Client: The target is the lipid/polyisoprenoid-binding YceI-like domain-containing protein from Christiangramia.

Target sequence: MKKFSLLLLLSIILMSCDKSDDATGIKESVEFIVHENSALKISENDFGTFVEVVDGDKLVFEYTFSKASDPEVADSGLDQYLYFELAANTADFQLTTNDFDVSNTYLRHSCFCPVTDFRRATSGEITAQKIGNLKWNISFEVAADYTINEGEEEFSGSIKFQNSGIFQPQ

Starting minibinder: QILFFRLFRIYFDLQRLYYRLSREGGKNEEIVKALKEILEPIEALLKKEYRRYRRYFIYYYYYYYQ

The predicted pose of the binder on its target:
Amino acid sequence: MKKFSLLLLLSIILMSCDKSDDATGIKESVEFIVHENSALKISENDFGTFVEVVDGDKLVFEYTFSKASDPEVADSGLDQYLYFELAANTADFQLTTNDFDVSNTYLRHSCFCPVTDFRRATSGEITAQKIGNLKWNISFEVAADYTINEGEEEFSGSIKFQNSGIFQPQ
Amino acid sequence: QILFFRLFRIYFDLQRLYYRLSREGGKNEEIVKALKEILEPIEALLKKEYRRYRRYFIYYYYYYYQ
């Protein structure tokens, strides 16, 4: 029973990840979310760094972007994630590279790529104007540079993306 | 090699889903329990095979794919 339930659940999840249109459109989605009474929890295991939204006393801003694979190009899908946290009474703000440690600014992409776990932003800018209760108009351009050591080889790269939108509660 | 890469991406997506549903609580308890039970064997499989396939994927990506 547990093995059957596990296979069934995995099959359902795999089918819901495929959002490609019939032939002409590649499905995209974006979310800009603010979480009240929250905080970020950063953890690591053997496979990388994870970021979780937990209960706390801060505002957590969450950006997600998802682009499904092109049916003609295997593994061409792209997901992007951005998280940062600020004090509950925050109004307008601007974060730059020197602020990303205190704000716990983390980003991740998921693609046919060598690094797909969360990384703290190493450079960039996040600029926001508060336009209402729990509502911010935010623009961001962020990057996380990384180095991979594999055997005697060293490989370098960067996770880099930008977007803008209105962050508000779900 | 491609299947391992896809399983690795699925693992991260399942962890994210698990975190989100766990925070919502309530009537998602059976799905959350099932996700936890799925994550454990996936982690075990990845841990067993990870270093070998990770090394091959990194070399493939930088020397052939790029």

Consultant: The structures and the changes in binding all come from computational predictions, not measurements.

Client: What does Glu37Gln + Tyr63Lys do to the starting binder?

Consultant: It ranks worse, so the starting design stays. Binder Tyr63 hydrogen-bonds to target Glu153 and rests against Phe155, while lysine finds no lasting partner. Binder Glu37 only grazes target Lys2, and glutamine loses that contact. The two swaps come together, so neither can take the blame alone.

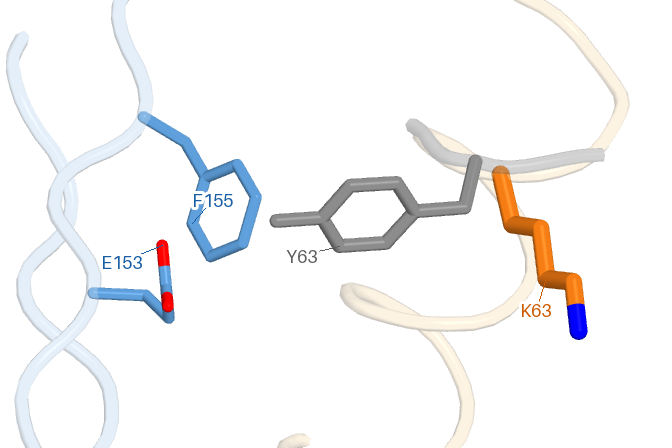
Tyr63Lys is shown near target Glu153 and Phe155, with the old side chain gray, the new one orange and target residues blue. Here and below, any dashes link polar atoms that lie close in one sampled model; the text counts only contacts that most of the models share.

Client: How about Asp13Ile + Tyr61Ile?

Consultant: Predicted affinity falls sharply. Binder Asp13 forms a salt bridge with target Arg108, despite the like charge of Asp79 nearby, and binder Tyr61 lies against target Phe112 and Pro114. Isoleucine supplies neither a charge nor a ring, which may matter, but the variant cannot be placed reliably on the target.

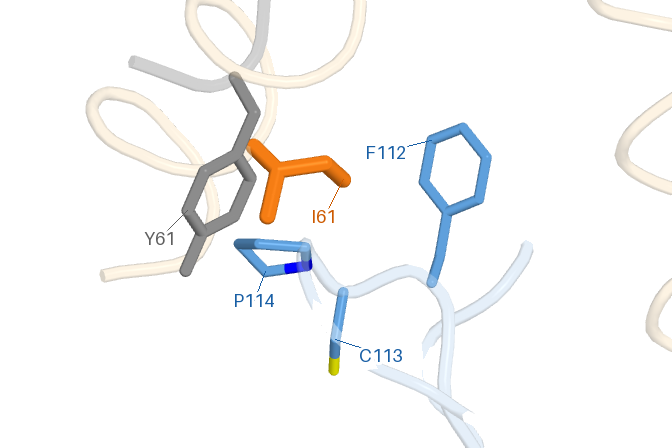
Tyr61Ile is shown with target Phe112, Cys113 and Pro114.

Client: And Phe8Leu?

Consultant: It ranks better and becomes the best design so far. In the binder's first helix, both side chains meet target Phe47. Leucine may fit that loop more comfortably, but the contacts don't explain the gain, especially as binder Arg9 loses its salt bridge to target Asp79.

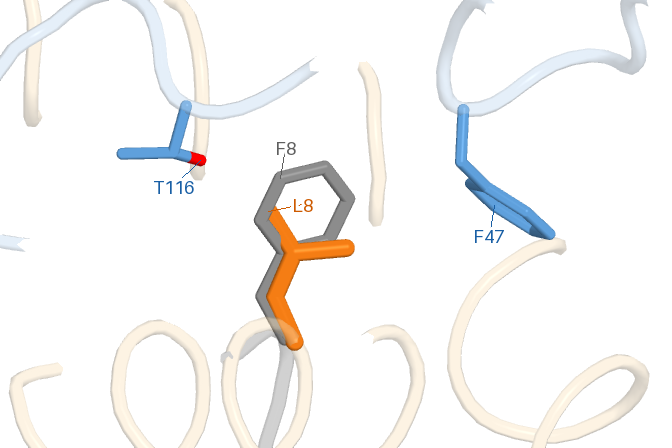
Phe8Leu is shown with target Phe47 and Thr116.

Client: What happens with Arg54Gln?

Consultant: The modelled interaction gets weaker. Arg54, in the binder's third helix, forms a salt bridge with target Glu150, whereas neutral glutamine makes no consistent contact. Losing that charge pair is the likely cost, even though binder Arg9 regains its bridge to target Asp79.

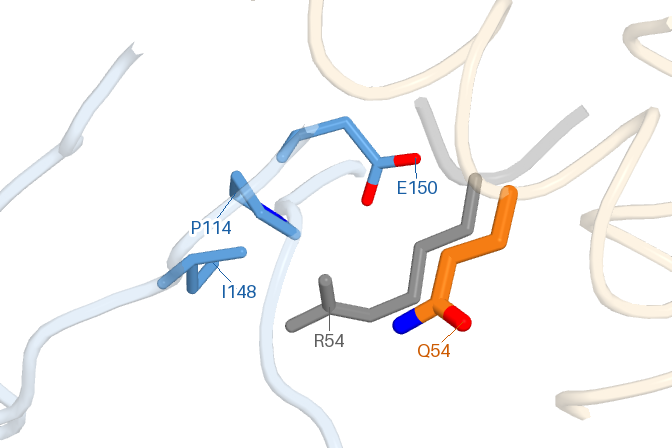
Arg54Gln appears beside target Pro114, Ile148 and Glu150.

Client: What about Phe12Gln?

Consultant: Predicted affinity rises, and the swap is kept. Binder Phe12 sits against target Phe47 and Phe50, but also the charged Arg108 and Asp117. Glutamine gives up the aromatic contacts and hydrogen-bonds to target Arg108 and Thr116, suggesting that this partly polar site suits a hydrogen-bonding side chain.

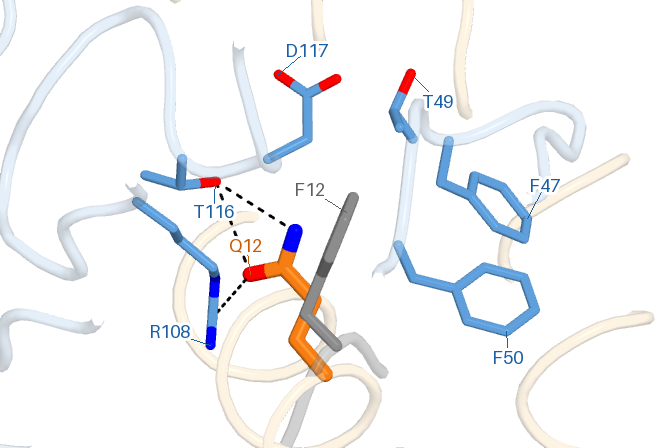
Phe12Gln is shown among target Phe47, Phe50, Arg108, Thr116 and Asp117.

Client: How does Phe5His + Gln12His + Arg16Gln fare?

Consultant: The modelled interaction gets stronger, and all three first-helix swaps carry forward. Binder His5 keeps the contact with target Phe112 and adds a hydrogen bond to the Cys111 backbone. Binder His12 lets go of target Arg108, but bonds to Thr116 and the Phe47 backbone while touching Phe50 and Asp117. Binder Gln16 loses the salt bridge to target Glu62, retains Tyr81 and Tyr83, and reaches Phe118. Histidine's combination of a flat ring and polar nitrogens may help, though no swap is isolated here.

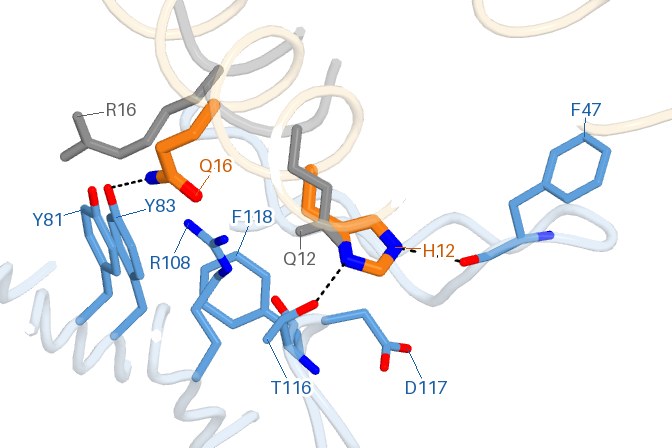
Gln12His and Arg16Gln are shown with target Phe47, Tyr81, Tyr83, Arg108, Thr116, Asp117 and Phe118.

Client: What does Phe57Leu do?

Consultant: It ranks far worse. Phe57, in the binder's third helix, lies against target Phe112 and Cys113, while leucine only brushes Pro114. Binder His5, Arg9 and Arg54 also lose hydrogen bonds to the target backbone. New contacts form elsewhere, but this loop seems to need a broad ring against it.

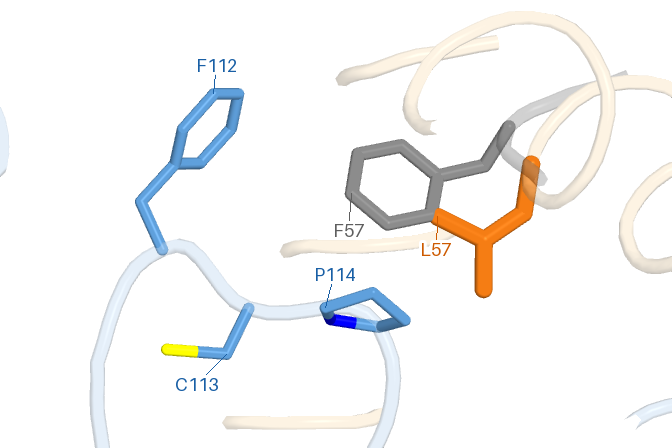
Phe57Leu appears beside target Phe112, Cys113 and Pro114.

Client: And His12Asn + Gln15Arg + Tyr65Phe?

Consultant: Predicted affinity falls. Binder Asn12 hydrogen-bonds to target Thr116 and Arg108, but lacks histidine's contacts with Asp117 and the Phe47 backbone. Binder Arg15 stays on target Phe50 and adds a bond to Ser43, while binder Phe65 meets target Phe112 as tyrosine does. The losses at position 12 are a plausible cause, but the other swaps may contribute.

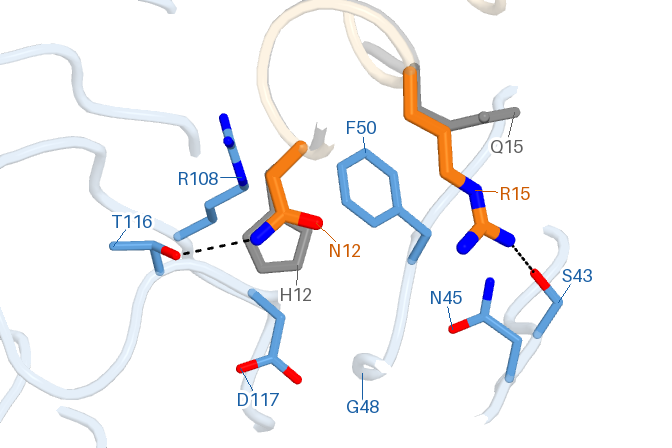
His12Asn and Gln15Arg are shown with target Ser43, Phe50, Arg108, Thr116 and Asp117.

Client: What comes of Leu8Trp + Lys47Trp + Tyr61Gln?

Consultant: The modelled interaction gets much weaker. In the best design so far, binder Lys47 rests on target Phe47, which binder Leu8 just skims, and binder Tyr61 covers target Phe112, Cys113 and Pro114. Two tryptophans might crowd the first site while glutamine uncovers the second. Without a dependable bound structure, that remains a guess.

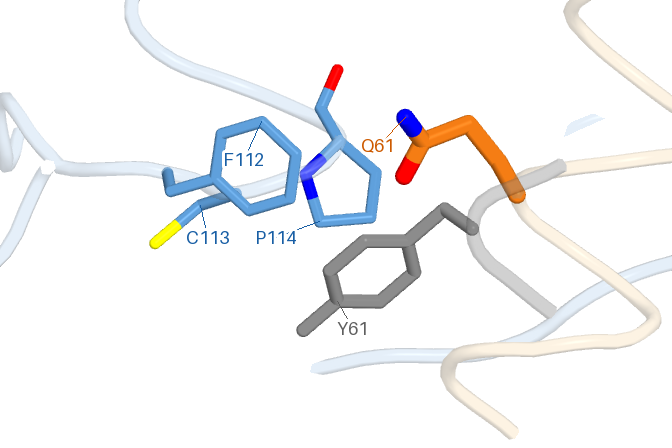
Tyr61Gln is shown near target Phe112, Cys113 and Pro114, with the variant laid onto the earlier design's pose.

Client: How about His12Gln + Tyr50Met + Tyr62Ile?

Consultant: This variant ranks worse. Binder Gln12 preserves most of histidine's contacts, apart from the bond to the backbone of target Thr116, and binder Met50 still meets target Phe47. Binder Ile62 keeps target Phe155 but loses tyrosine's contact with Pro114 and bond to the Ser156 backbone. Binder His5 and Arg9 also lose bonds to target Cys111, so the cost may be shared.

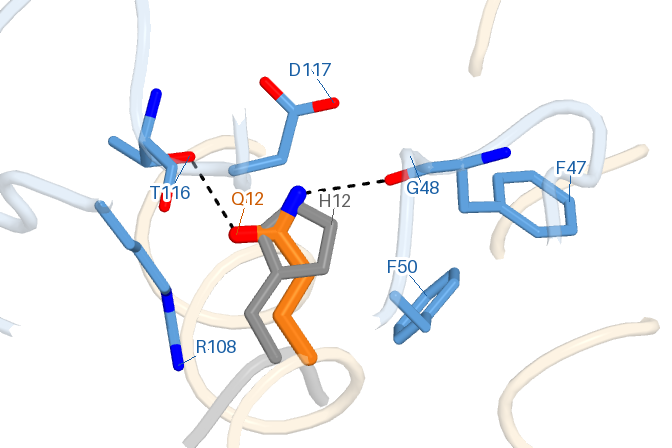
His12Gln is shown among target Phe47, Phe50, Arg108, Thr116 and Asp117.

Client: What about Leu46Glu + Tyr50Lys?

Consultant: Predicted affinity falls steeply. Binder Leu46 and Tyr50, on the second and third helices, both press against target Phe47. Charged side chains probably make a poor surround for that hydrophobic ring, although the variant's placement is too uncertain to describe new contacts.

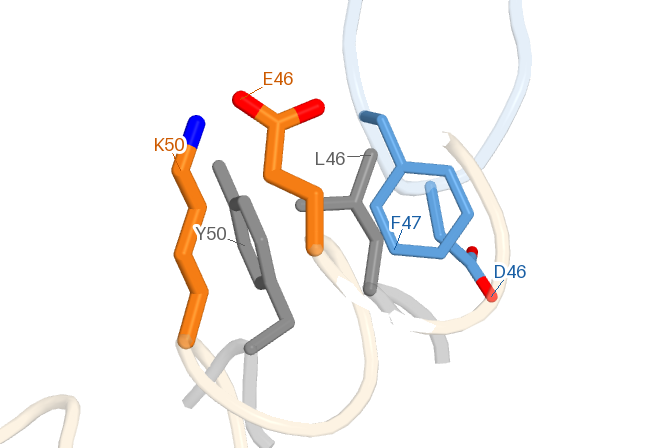
Leu46Glu and Tyr50Lys are shown near target Asp46 and Phe47, with the variant laid onto the earlier design's pose.

Client: And Tyr63Ala?

Consultant: The ranking is about the same, and tyrosine stays. Alanine gives up the hydrogen bond to target Glu153 and the contact with Phe155, so these appear dispensable. The earlier setback with Glu37Gln + Tyr63Lys may therefore come from the incoming lysine or the swap at 37.

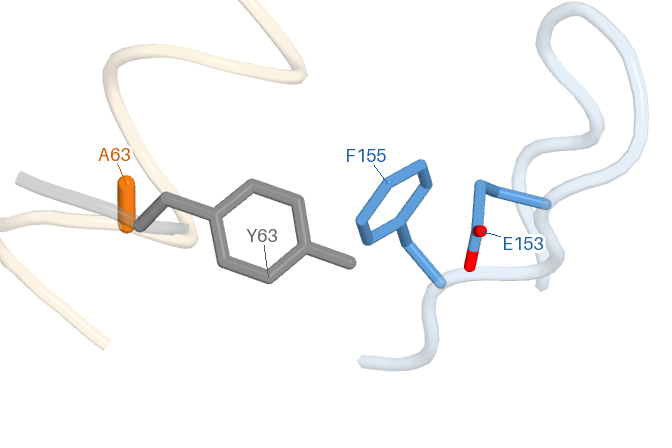
Tyr63Ala appears beside target Glu153 and Phe155.

Client: What happens with Gln15Tyr + Phe57Trp?

Consultant: Predicted affinity rises, making this the best design so far. Binder Tyr15 meets target Phe50 as glutamine does, now with an aromatic ring. Binder Trp57 keeps target Phe112 and trades Cys113 for Pro114. Elsewhere, binder Arg54 pairs with target Glu150, and binder Arg23 switches from target Asp55 to Glu62. Broader rings may cover the hydrophobic patches better, but the credit belongs to the pair.

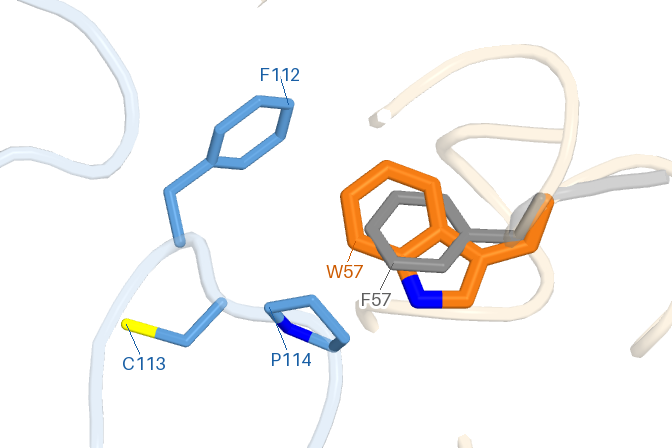
Phe57Trp is shown with target Phe112, Cys113 and Pro114.

Client: How does Arg6Trp + Tyr62Leu fare?

Consultant: It ranks worse. Binder Arg6 forms a salt bridge with target Asp75, which tryptophan hardly reaches. Binder Leu62, like isoleucine before it, holds target Phe155 but loses Pro114 and the bond to the Ser156 backbone. Either the missing charge or the missing tyrosine could be responsible.

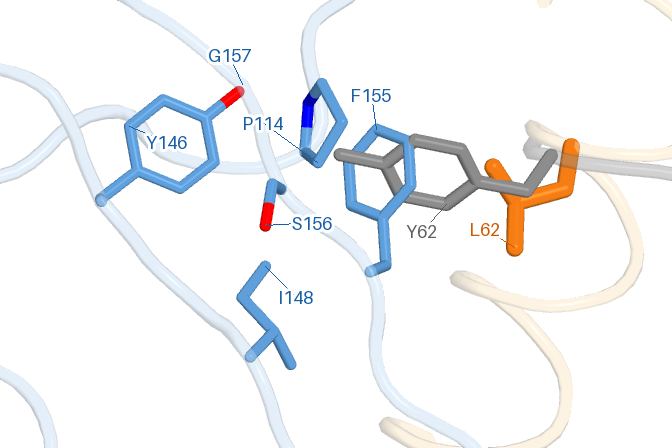
Tyr62Leu is shown among target Pro114, Tyr146, Ile148, Phe155 and Ser156.

Client: And Arg6His + Tyr19Leu + Leu46Tyr?

Consultant: The modelled interaction gets weaker. Binder His6 replaces the salt bridge to target Asp75 with a hydrogen bond and touches Phe112. Binder Leu19 keeps target Glu52 but shifts from Val51 to Phe50, and binder Tyr46 remains on target Phe47. Both variants that remove Arg6 lose ground, which hints that its charge matters, though neither isolates it.

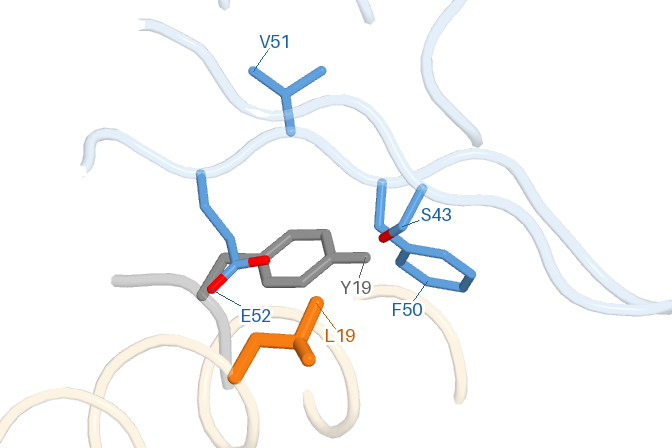
Tyr19Leu appears beside target Ser43, Phe50, Val51 and Glu52.

Client: What does Arg54Val do?

Consultant: Predicted affinity falls a long way. Valine touches target Ile148 but cannot replace the salt bridge to Glu150, and binder Arg23 also loses its bridge to target Glu62. Together with Arg54Gln, this suggests that the position needs a long, positively charged side chain.

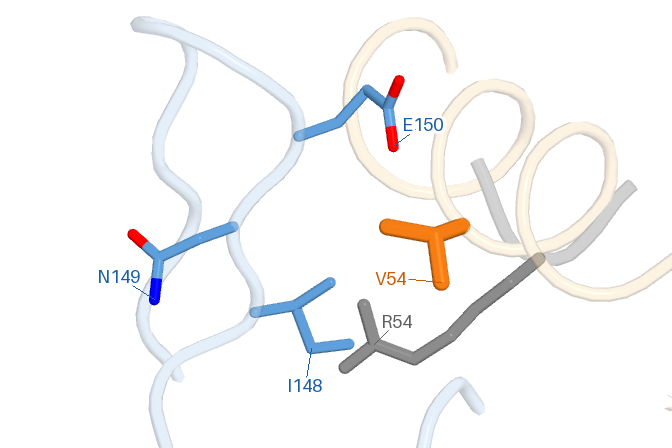
Arg54Val is shown near target Ile148, Asn149 and Glu150, with the old binder laid onto the new pose.

Client: What about Arg52Glu?

Consultant: The modelled interaction is essentially unchanged, so the swap is not kept. Neither side chain at this third-helix position engages the target consistently, which probably explains why reversing the charge is tolerated. Binder Arg55 loses its salt bridge to target Glu150 at no evident cost.

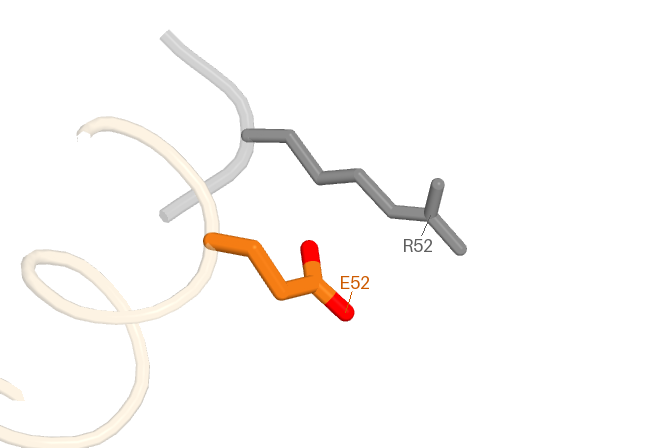
Arg52Glu is shown with no target residue close enough to be drawn.

Client: And Tyr59Phe?

Consultant: Predicted affinity holds about level, and tyrosine stays. Without the hydroxyl, binder position 59 loses its hydrogen bond to the backbone of target Glu150. The ring still lies against target Glu150 and Phe155 and now meets Glu153, so the hydroxyl seems to add little.

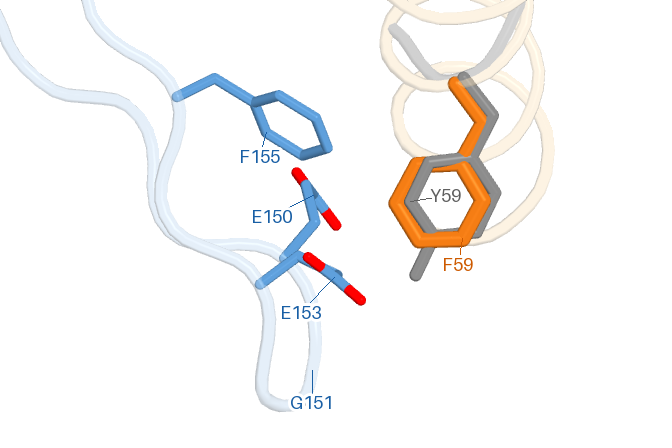
Tyr59Phe is shown with target Glu150, Gly151, Glu153 and Phe155.

Client: Which design comes out best overall?

Consultant: The one carrying Phe5His + Phe8Leu + Phe12His + Gln15Tyr + Arg16Gln + Phe57Trp. It ranks far better than the start, and its interface is predicted with confidence.

Final sequence: QILFHRLLRIYHDLYQLYYRLSREGGKNEEIVKALKEILEPIEALLKKEYRRYRRYWIYYYYYYYQ

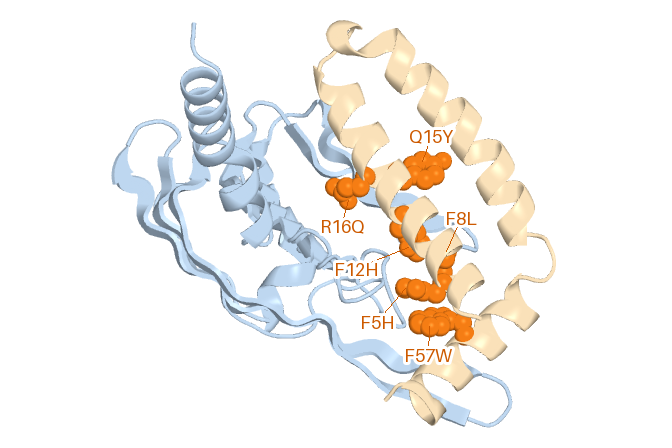
The whole final complex is shown with the target pale blue, the binder pale orange and side chains that differ from the start as orange spheres.

Client: So what does this target want from a binder?

Consultant: The predictions favor hydrophobic cover for two target loops. The stretch from Phe112 to Pro114 takes aromatic rings at binder positions 57, 61 and 62, with the clearest evidence at 57. Target Phe47 is surrounded by binder Tyr11, Leu46, Lys47 and Tyr50, with leucine preferred to phenylalanine at nearby position 8.

Along the binder's first helix, they favor a hydrogen-bonding side chain at 12, facing target Thr116. His5, His12, Gln16 and the aromatic Tyr15 all belong to the best design, though each arrives with other swaps. Positive charge is favored at binder position 54, opposite target Glu150, and less certainly at 6, opposite target Asp75.

They argue against neutralizing binder Arg54 or shrinking the ring at 57 to leucine. Combined swaps also caution against removing the rings at 61 and 62, putting charges at 46 and 50, placing tryptophans at 8 and 47, or making Asp13 hydrophobic. Binder positions 52 and 63 and the hydroxyl at 59 appear to leave the most room for change.